# Nanobody replacements against the protease Prp

The target is the ribosomal-processing cysteine protease Prp from Faecalicoccus.

Target sequence: MIHISIHQTDEDCEITIDGHAQYAEPGKDIVCSAVSTLFDTLMSALQLSSSEVYEYEDPPKARIKRVDEWAGSSIDIFRIGVRGVEAQYPDYVSVSDW

Starting nanobody, numbered sequentially along the chain: QVQLVETGGGLVQAGGSLRLSCAASGNSDRFNVMGWYRQAPGKQRELVAAILDVGITRYADSVQGRFTISRDNAKNAVYLQMNSLTPEDTAVYFCNAILRRRSGKKRISRYWGQGTQVTVSS

Predicted starting complex, target first:
């Protein structure tokens, strides 16, 4: 199961993607691919923001400091995307937004 | 080591135009984002414009329609055409570039130029 954590404070946001969907074999898992694509798209969009963005792996994680309007909107689109995947594959994706 | 060098700043009268240029020196890969920030006296540095390697742009509201950002990926260069300048555009303009790596301990590297002064007289 993929656990997606979105933690937003007054000015900052941290996103962590942990685990695997185990929907199909590695390389053929469309649920893992969907989540990975949404995260990579978010990371690309965030580079247009004035926010300070840090990216880590193992597990994939983003820290966004001083979230500007662009970054906030980009994170909201990410929320929409992963909630959609969670709705379609509830046994494979869980989103915690706090 | 990547170095960003800005040119094209100077003094111009209100209503005038300037073109800023920034070129990366050093043997670097294609930057994911290039852009311009500015800082006026007593103010925080603010985004002016940014452009992705795929050509998607973003502008600050205050410059939308007056400024145009463009890039030359082959030269690792970014340009800012500034039209209809007003005294409120007076600031030091900084070139900015971002490299995002596919893997590694540090995924995102951000580079800054030394800045170039733009002064718009009334």
């Amino acid at each position: 199961m993929i656990h997606i954590s979105i933690h937003q404070t007054d000015e900052d946001c941290e996103i962590t993607i942990d685990g695997h969907a185990q929907y199909a074999e590695p390389g053929k898992d469309i649920v893992c691919s969907a989540v990975s694509t949404l995260f990579d798209t978010l990371m690309s969009a965030l580079q247009l923001s004035s926010s300070e963005v840090y990216e880590y792996e193992d597990p994939p994680k983003a820290r966004i400091k001083r979230v500007d309007e662009w970054a906030g909107s980009s994170i909201d689109i990410f929320r929409i995307g992963v909630r959609g995947v969670e709705a379609q594959y509830p046994d494979y994706v869980s989103v915690s937004d706090w | 080591q990547v170095q960003l060098v800005e040119t094209g700043g100077g003094l111009v009268q209100a209503g005038g135009s300037l073109r800023l240029s920034c070129a990366a020196s050093g043997n670097s890969d294609r930057f994911n984002v290039m852009g311009w920030y500015r800082q006026a006296p007593g103010k925080q540095r603010e985004l002016v414009a940014a452009i992705l390697d795929v050509g998607i742009t973003r502008y600050a509201d205050s410059v939308q329609g007056r400024f145009t950002i463009s890039r030359d990926n082959a030269k690792n260069a970014v340009y800012l055409q500034m039209n209809s300048l007003t005294p409120e555009d007076t600031a030091v303009y900084f070139c900015n570039a971002i490299l995002r790596r596919r893997s590694g301990k540090k995924r995102i590297s951000r580079y800054w130029g030394q800045g170039t002064q733009v002064t718009v007289s009334s």

All structures and binding outcomes here come from computation, and none has been measured.

## The CDR3 loop and the CDR2 contact with target L48

R107K changes a binder CDR3 arginine that lies against target E55 and forms salt bridges with E55 and E57. The mutant should bind more avidly than the starting design, and it becomes the running best. Lysine keeps the packing and the salt bridge at E55, without the bridge to E57. A smaller cation appears to suit this acidic patch, although the contacts do not explain the gain.

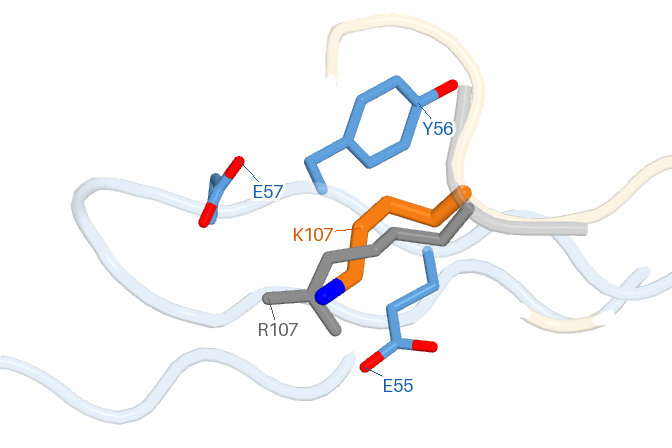
R107K, with the old side chain in gray, the new one in orange, and target E55, Y56 and E57 in blue. In every panel, a dashed line is a polar contact in that particular model; only those that persist from model to model count as bonds in the text.

L52V shortens a CDR2 leucine that rests on target L48. The binder is likely looser than the running best, so L52 stays. Valine still reaches L48, but its shorter, beta-branched side chain probably fits that hydrophobic surface less closely.

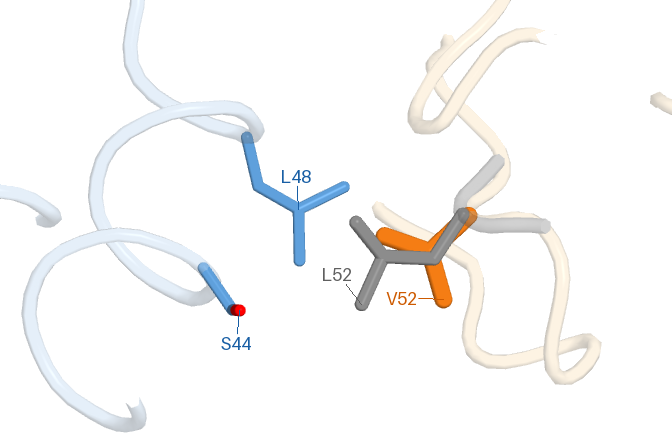
L52V beside target S44 and L48.

K105E reverses the charge of a CDR3 residue with no lasting target contact. The replacement is predicted to make binding far worse and is dropped. The mutant cannot be placed reliably on the target. Repulsion from the acidic residues facing CDR3 is a possible cause, but no contact demonstrates it.

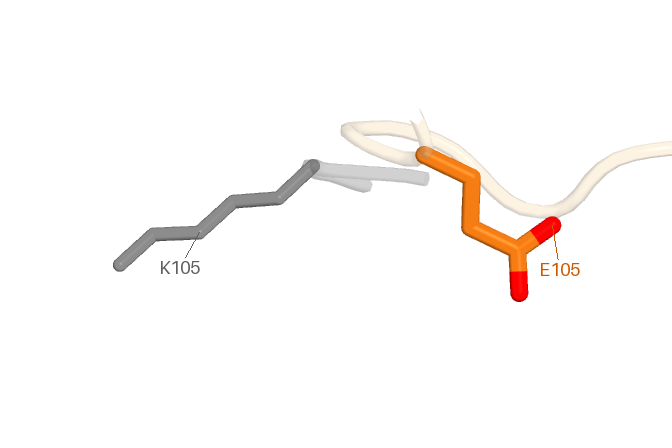
K105E, with no target residue near enough to draw.

R110Y puts an aromatic ring in CDR3, where arginine only grazes target S49 and S51. This binder is expected to match the running best, and R110 stays. Tyrosine makes a hydrogen bond to the backbone of target V53, which in this background may only offset what arginine provides.

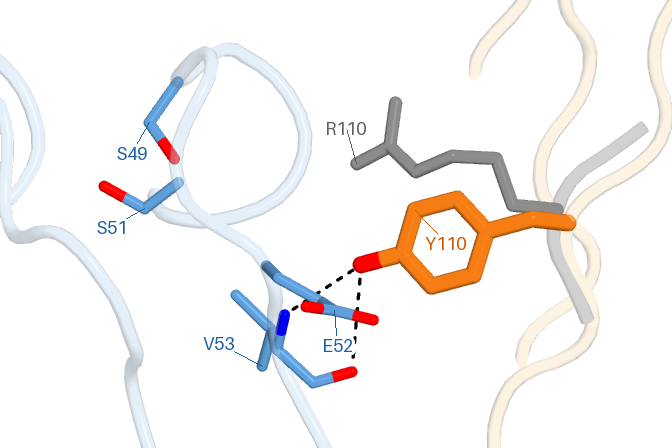
R110Y with target S49, S51, E52 and V53.

## Around target Q47, L48 and V53

V33T adds a hydroxyl in CDR1, where valine sits against target Q47. The mutant should bind far more avidly than the running best and is carried forward. Threonine keeps the packing and adds a hydrogen bond to Q47, while binder A50 gains contact with target L48. Being close to valine in shape, threonine probably fills the same space while giving the glutamine amide a polar partner.

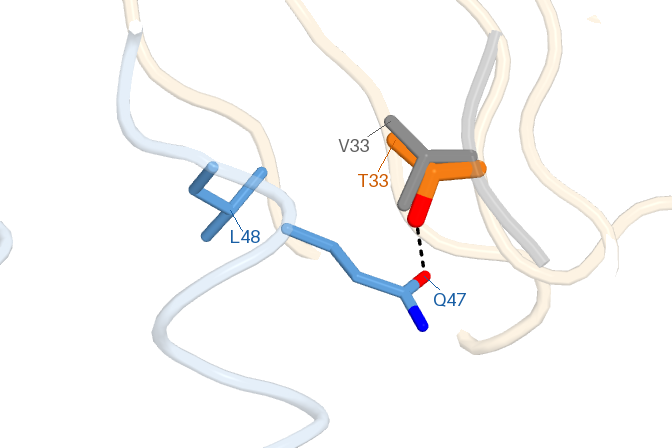
V33T beside target Q47 and L48.

R58Q neutralizes a CDR2 arginine that lies against target L48 and W70, hydrogen bonds to the L48 backbone and forms a salt bridge with D68. Binding is likely looser, so R58 is retained. Glutamine preserves the packing, and binder L47 picks up contact with target S50, but the hydrogen bond and salt bridge disappear. Those polar contacts seem to need arginine's reach and charge.

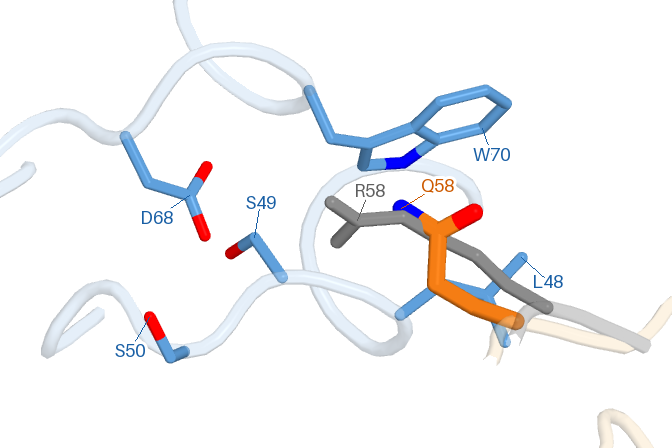
R58Q with target L48, S49, S50, D68 and W70.

I108M replaces a CDR3 isoleucine that leans on target V53 and E55. Predicted binding is about the same, and the replacement is not kept. Methionine touches target M43, Q47 and V53. Elsewhere, binder Y37 gains a hydrogen bond to the target S49 backbone, and binder K107 meets target Y56. The lost E55 contact and the cost of ordering a flexible side chain may cancel these additions.

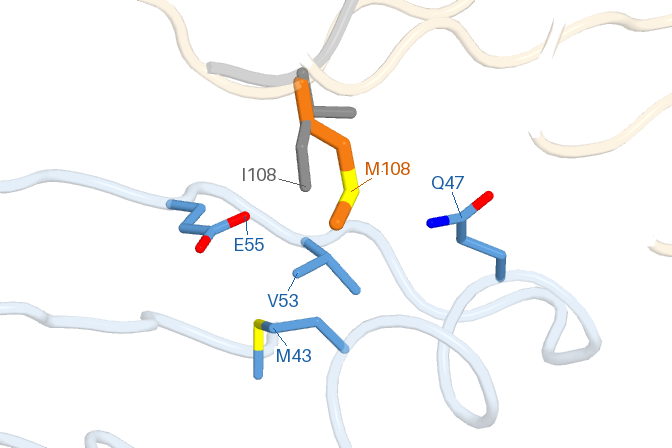
I108M among target M43, Q47, V53 and E55.

I56A trims a CDR2 isoleucine that only brushes target L48. This binder is predicted to underperform the running best, so I56 stays. Alanine is similarly peripheral, and binder L52 gains contact with target S44. These contacts leave the loss unexplained.

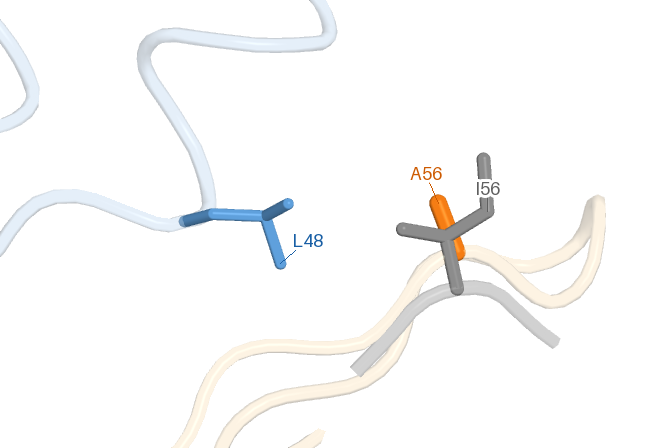
I56A near target L48.

R110Y is now tried in the background containing T33, where the CDR3 arginine hydrogen bonds to the backbone of target S51. The mutant should bind more avidly and becomes the running best. Tyrosine again bonds to the target V53 backbone. Only V33T separates this mutant from the earlier, neutral one, so T33 may seat the binder in a way that makes the tyrosine bond more useful.

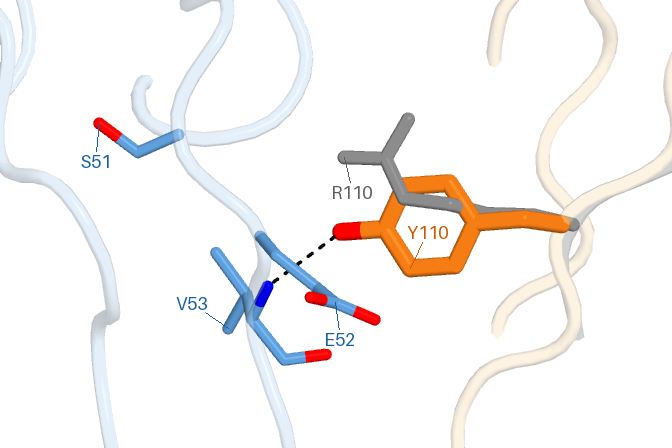
R110Y with target S51, E52 and V53.

Y110F removes the hydroxyl from the binder tyrosine that bonds to the target V53 backbone. The binder is likely looser than the running best, and Y110 is retained. Phenylalanine merely skims V53, while binder K107 gains contact with target Y56. Since the ring is unchanged, the comparison suggests that the hydroxyl supplies tyrosine's advantage in this background.

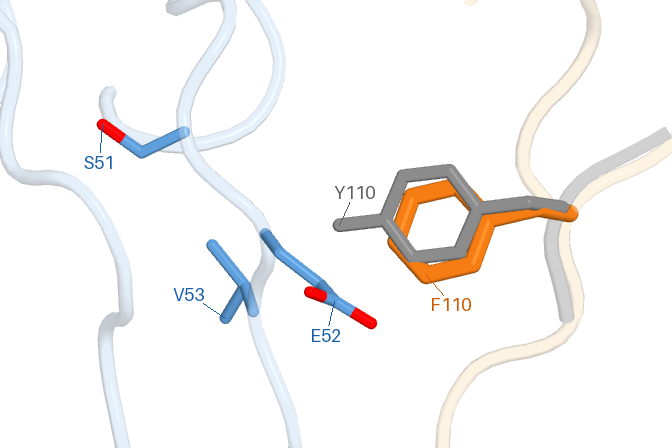
Y110F with target S51, E52 and V53.

T33F puts a large ring in place of the CDR1 threonine that lies against target Q47 and hydrogen bonds to it. Computed binding is far worse, so T33 stays. No dependable bound arrangement emerges. Phenylalanine cannot make the same hydrogen bond, and it probably crowds a site that accommodates both valine and threonine.

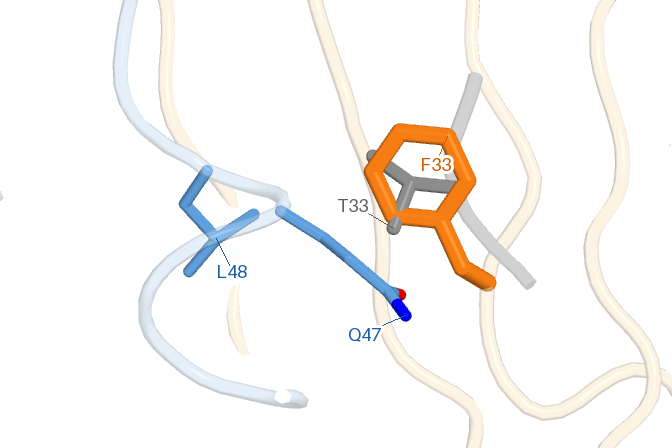
T33F beside target Q47 and L48.

L52V again shortens the CDR2 leucine resting on target L48, now with T33 and Y110 in the binder. It is expected to underperform the running best and is dropped. Valine still touches L48, but binder A50 no longer does. The loss in both backgrounds suggests that leucine's length matters to the fit around L48.

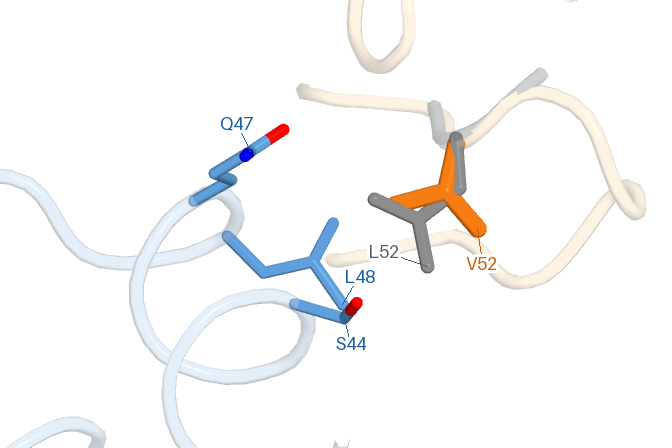
L52V with target S44, Q47 and L48.

## The rim of the interface

N32T changes a CDR1 asparagine that makes only glancing contact with target Q47. The mutant should bind much as the running best does, and N32 stays. Threonine forms a hydrogen bond to Q47, but at the rim this may simply replace a bond to water.

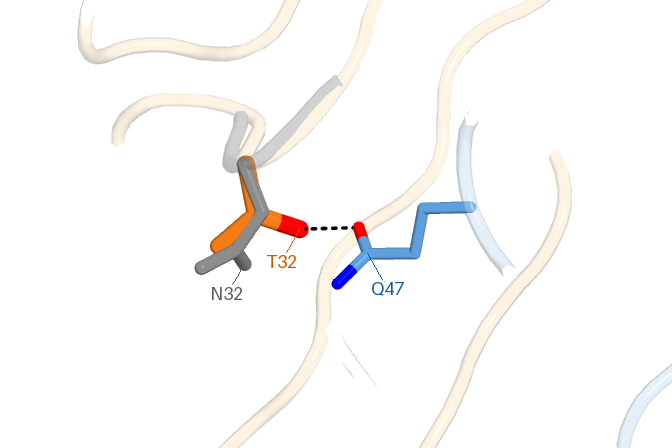
N32T beside target Q47.

V54T adds a hydroxyl at a CDR2 position with no persistent target contact. The binder is likely on par with the running best, which keeps V54. Threonine does not engage the target either, consistent with a position that tolerates a small change in polarity.

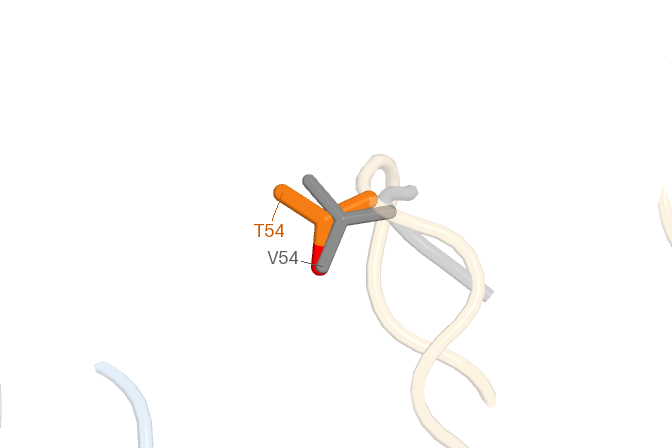
V54T, with no target residue close enough to show.

G104Y places a bulky side chain on a CDR3 glycine that just brushes target E57. The replacement is predicted to make binding worse and is not kept. Tyrosine also scarcely meets E57, so the contacts offer no explanation. The loop may depend on backbone angles that glycine adopts more easily.

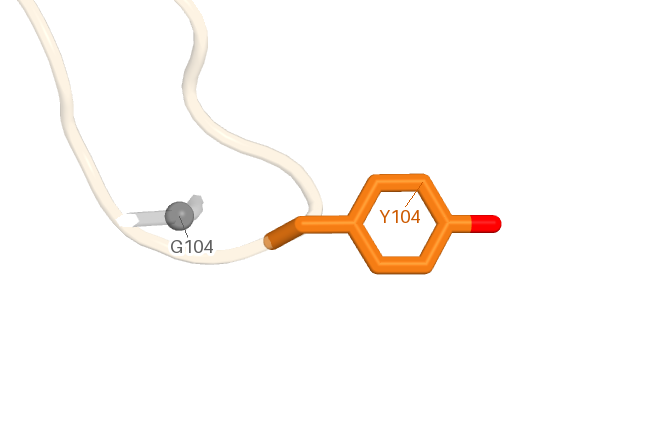
G104Y, with no target residue within drawing distance.

N32L makes the CDR1 position skirting target Q47 hydrophobic. This binder is expected to fall short of the running best, so N32 remains. Leucine settles against Q47 and may shield its amide from water without offering a hydrogen bond. That would fit the tolerance here for polar asparagine and threonine.

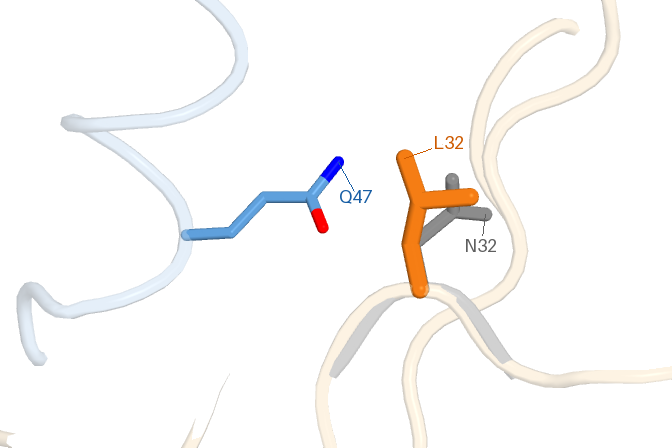
N32L beside target Q47.

## Target D40 and E55

R100Q neutralizes a CDR3 arginine that forms salt bridges with target D40 and E55 and lies along M43. The mutant should bind less avidly than the running best and is set aside. Glutamine hydrogen bonds to target Q47 and E55, which apparently does not make up for the lost salt bridges and M43 packing.

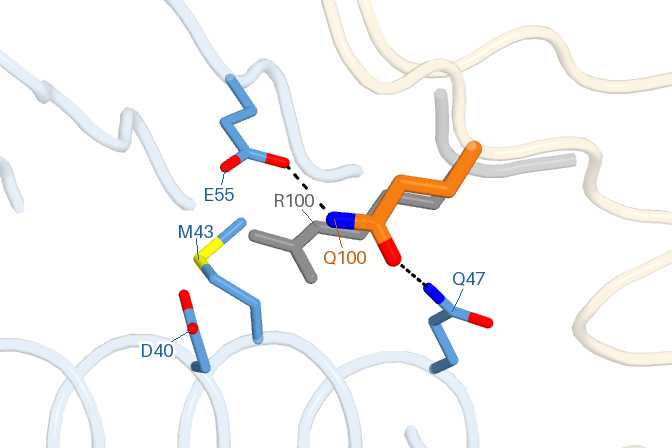
R100Q with target D40, M43, Q47 and E55.

R100K substitutes another cation for the same arginine, which touches target D40, M43 and E55. The binder is likely far looser than the running best, so R100 stays. Lysine retains only the E55 salt bridge, while binder K107 gains a backbone-to-backbone hydrogen bond with target E55. Both replacements at position 100 lose D40 and M43, suggesting that arginine's length and broad guanidinium group are needed to span the site. The contacts do not show why lysine costs more than glutamine.

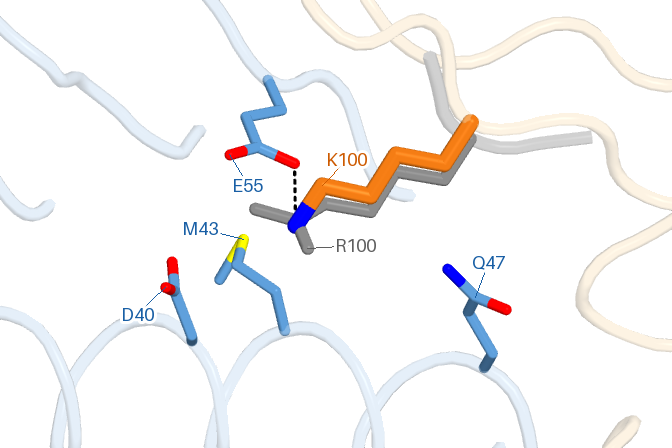
R100K with target D40, M43, Q47 and E55.

## The whole interface

The best design overall carries V33T, R107K and R110Y. It is predicted to bind far better than the starting nanobody, and its interface is modelled with confidence.

Final sequence: QVQLVETGGGLVQAGGSLRLSCAASGNSDRFNTMGWYRQAPGKQRELVAAILDVGITRYADSVQGRFTISRDNAKNAVYLQMNSLTPEDTAVYFCNAILRRRSGKKKISYYWGQGTQVTVSS

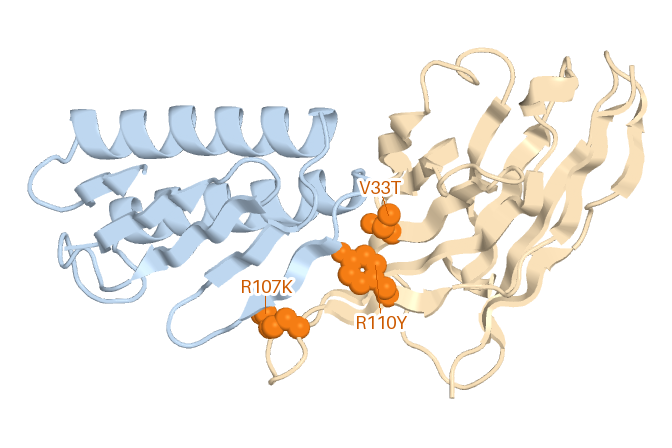
The final complex, with the target in pale blue, the binder in pale orange, and the side chains changed by V33T, R107K and R110Y as orange spheres.

The predictions favor a positively charged CDR3 facing target D40, E55 and E57. Binder position 100 calls for arginine, while position 107 does better with lysine, which pairs with both E55 and E57 in the final complex. Along target V53, they favor a hydrophobic isoleucine or methionine at binder position 108. With T33 present, they also favor tyrosine at 110, whose hydroxyl can bond to the V53 backbone.

On the target helix, Q47 is best served by a small hydrogen-bonding side chain, threonine, at binder position 33. Target L48 is best served by leucine at binder position 52 and arginine at 58, which also lies against target W70. Binder Y37, A50 and I98 add packing against target S50, L48 and Q47 respectively, though alternatives there are untested.

The predictions argue most strongly against a bulky ring at binder position 33, lysine at 100 and glutamate at 105. They also disfavor shortening L52 or I56, neutralizing R58 or R100, removing the Y110 hydroxyl, and placing leucine at 32 or tyrosine at 104. An added contact does not always improve predicted binding, and a residue with little direct contact is not always free to change.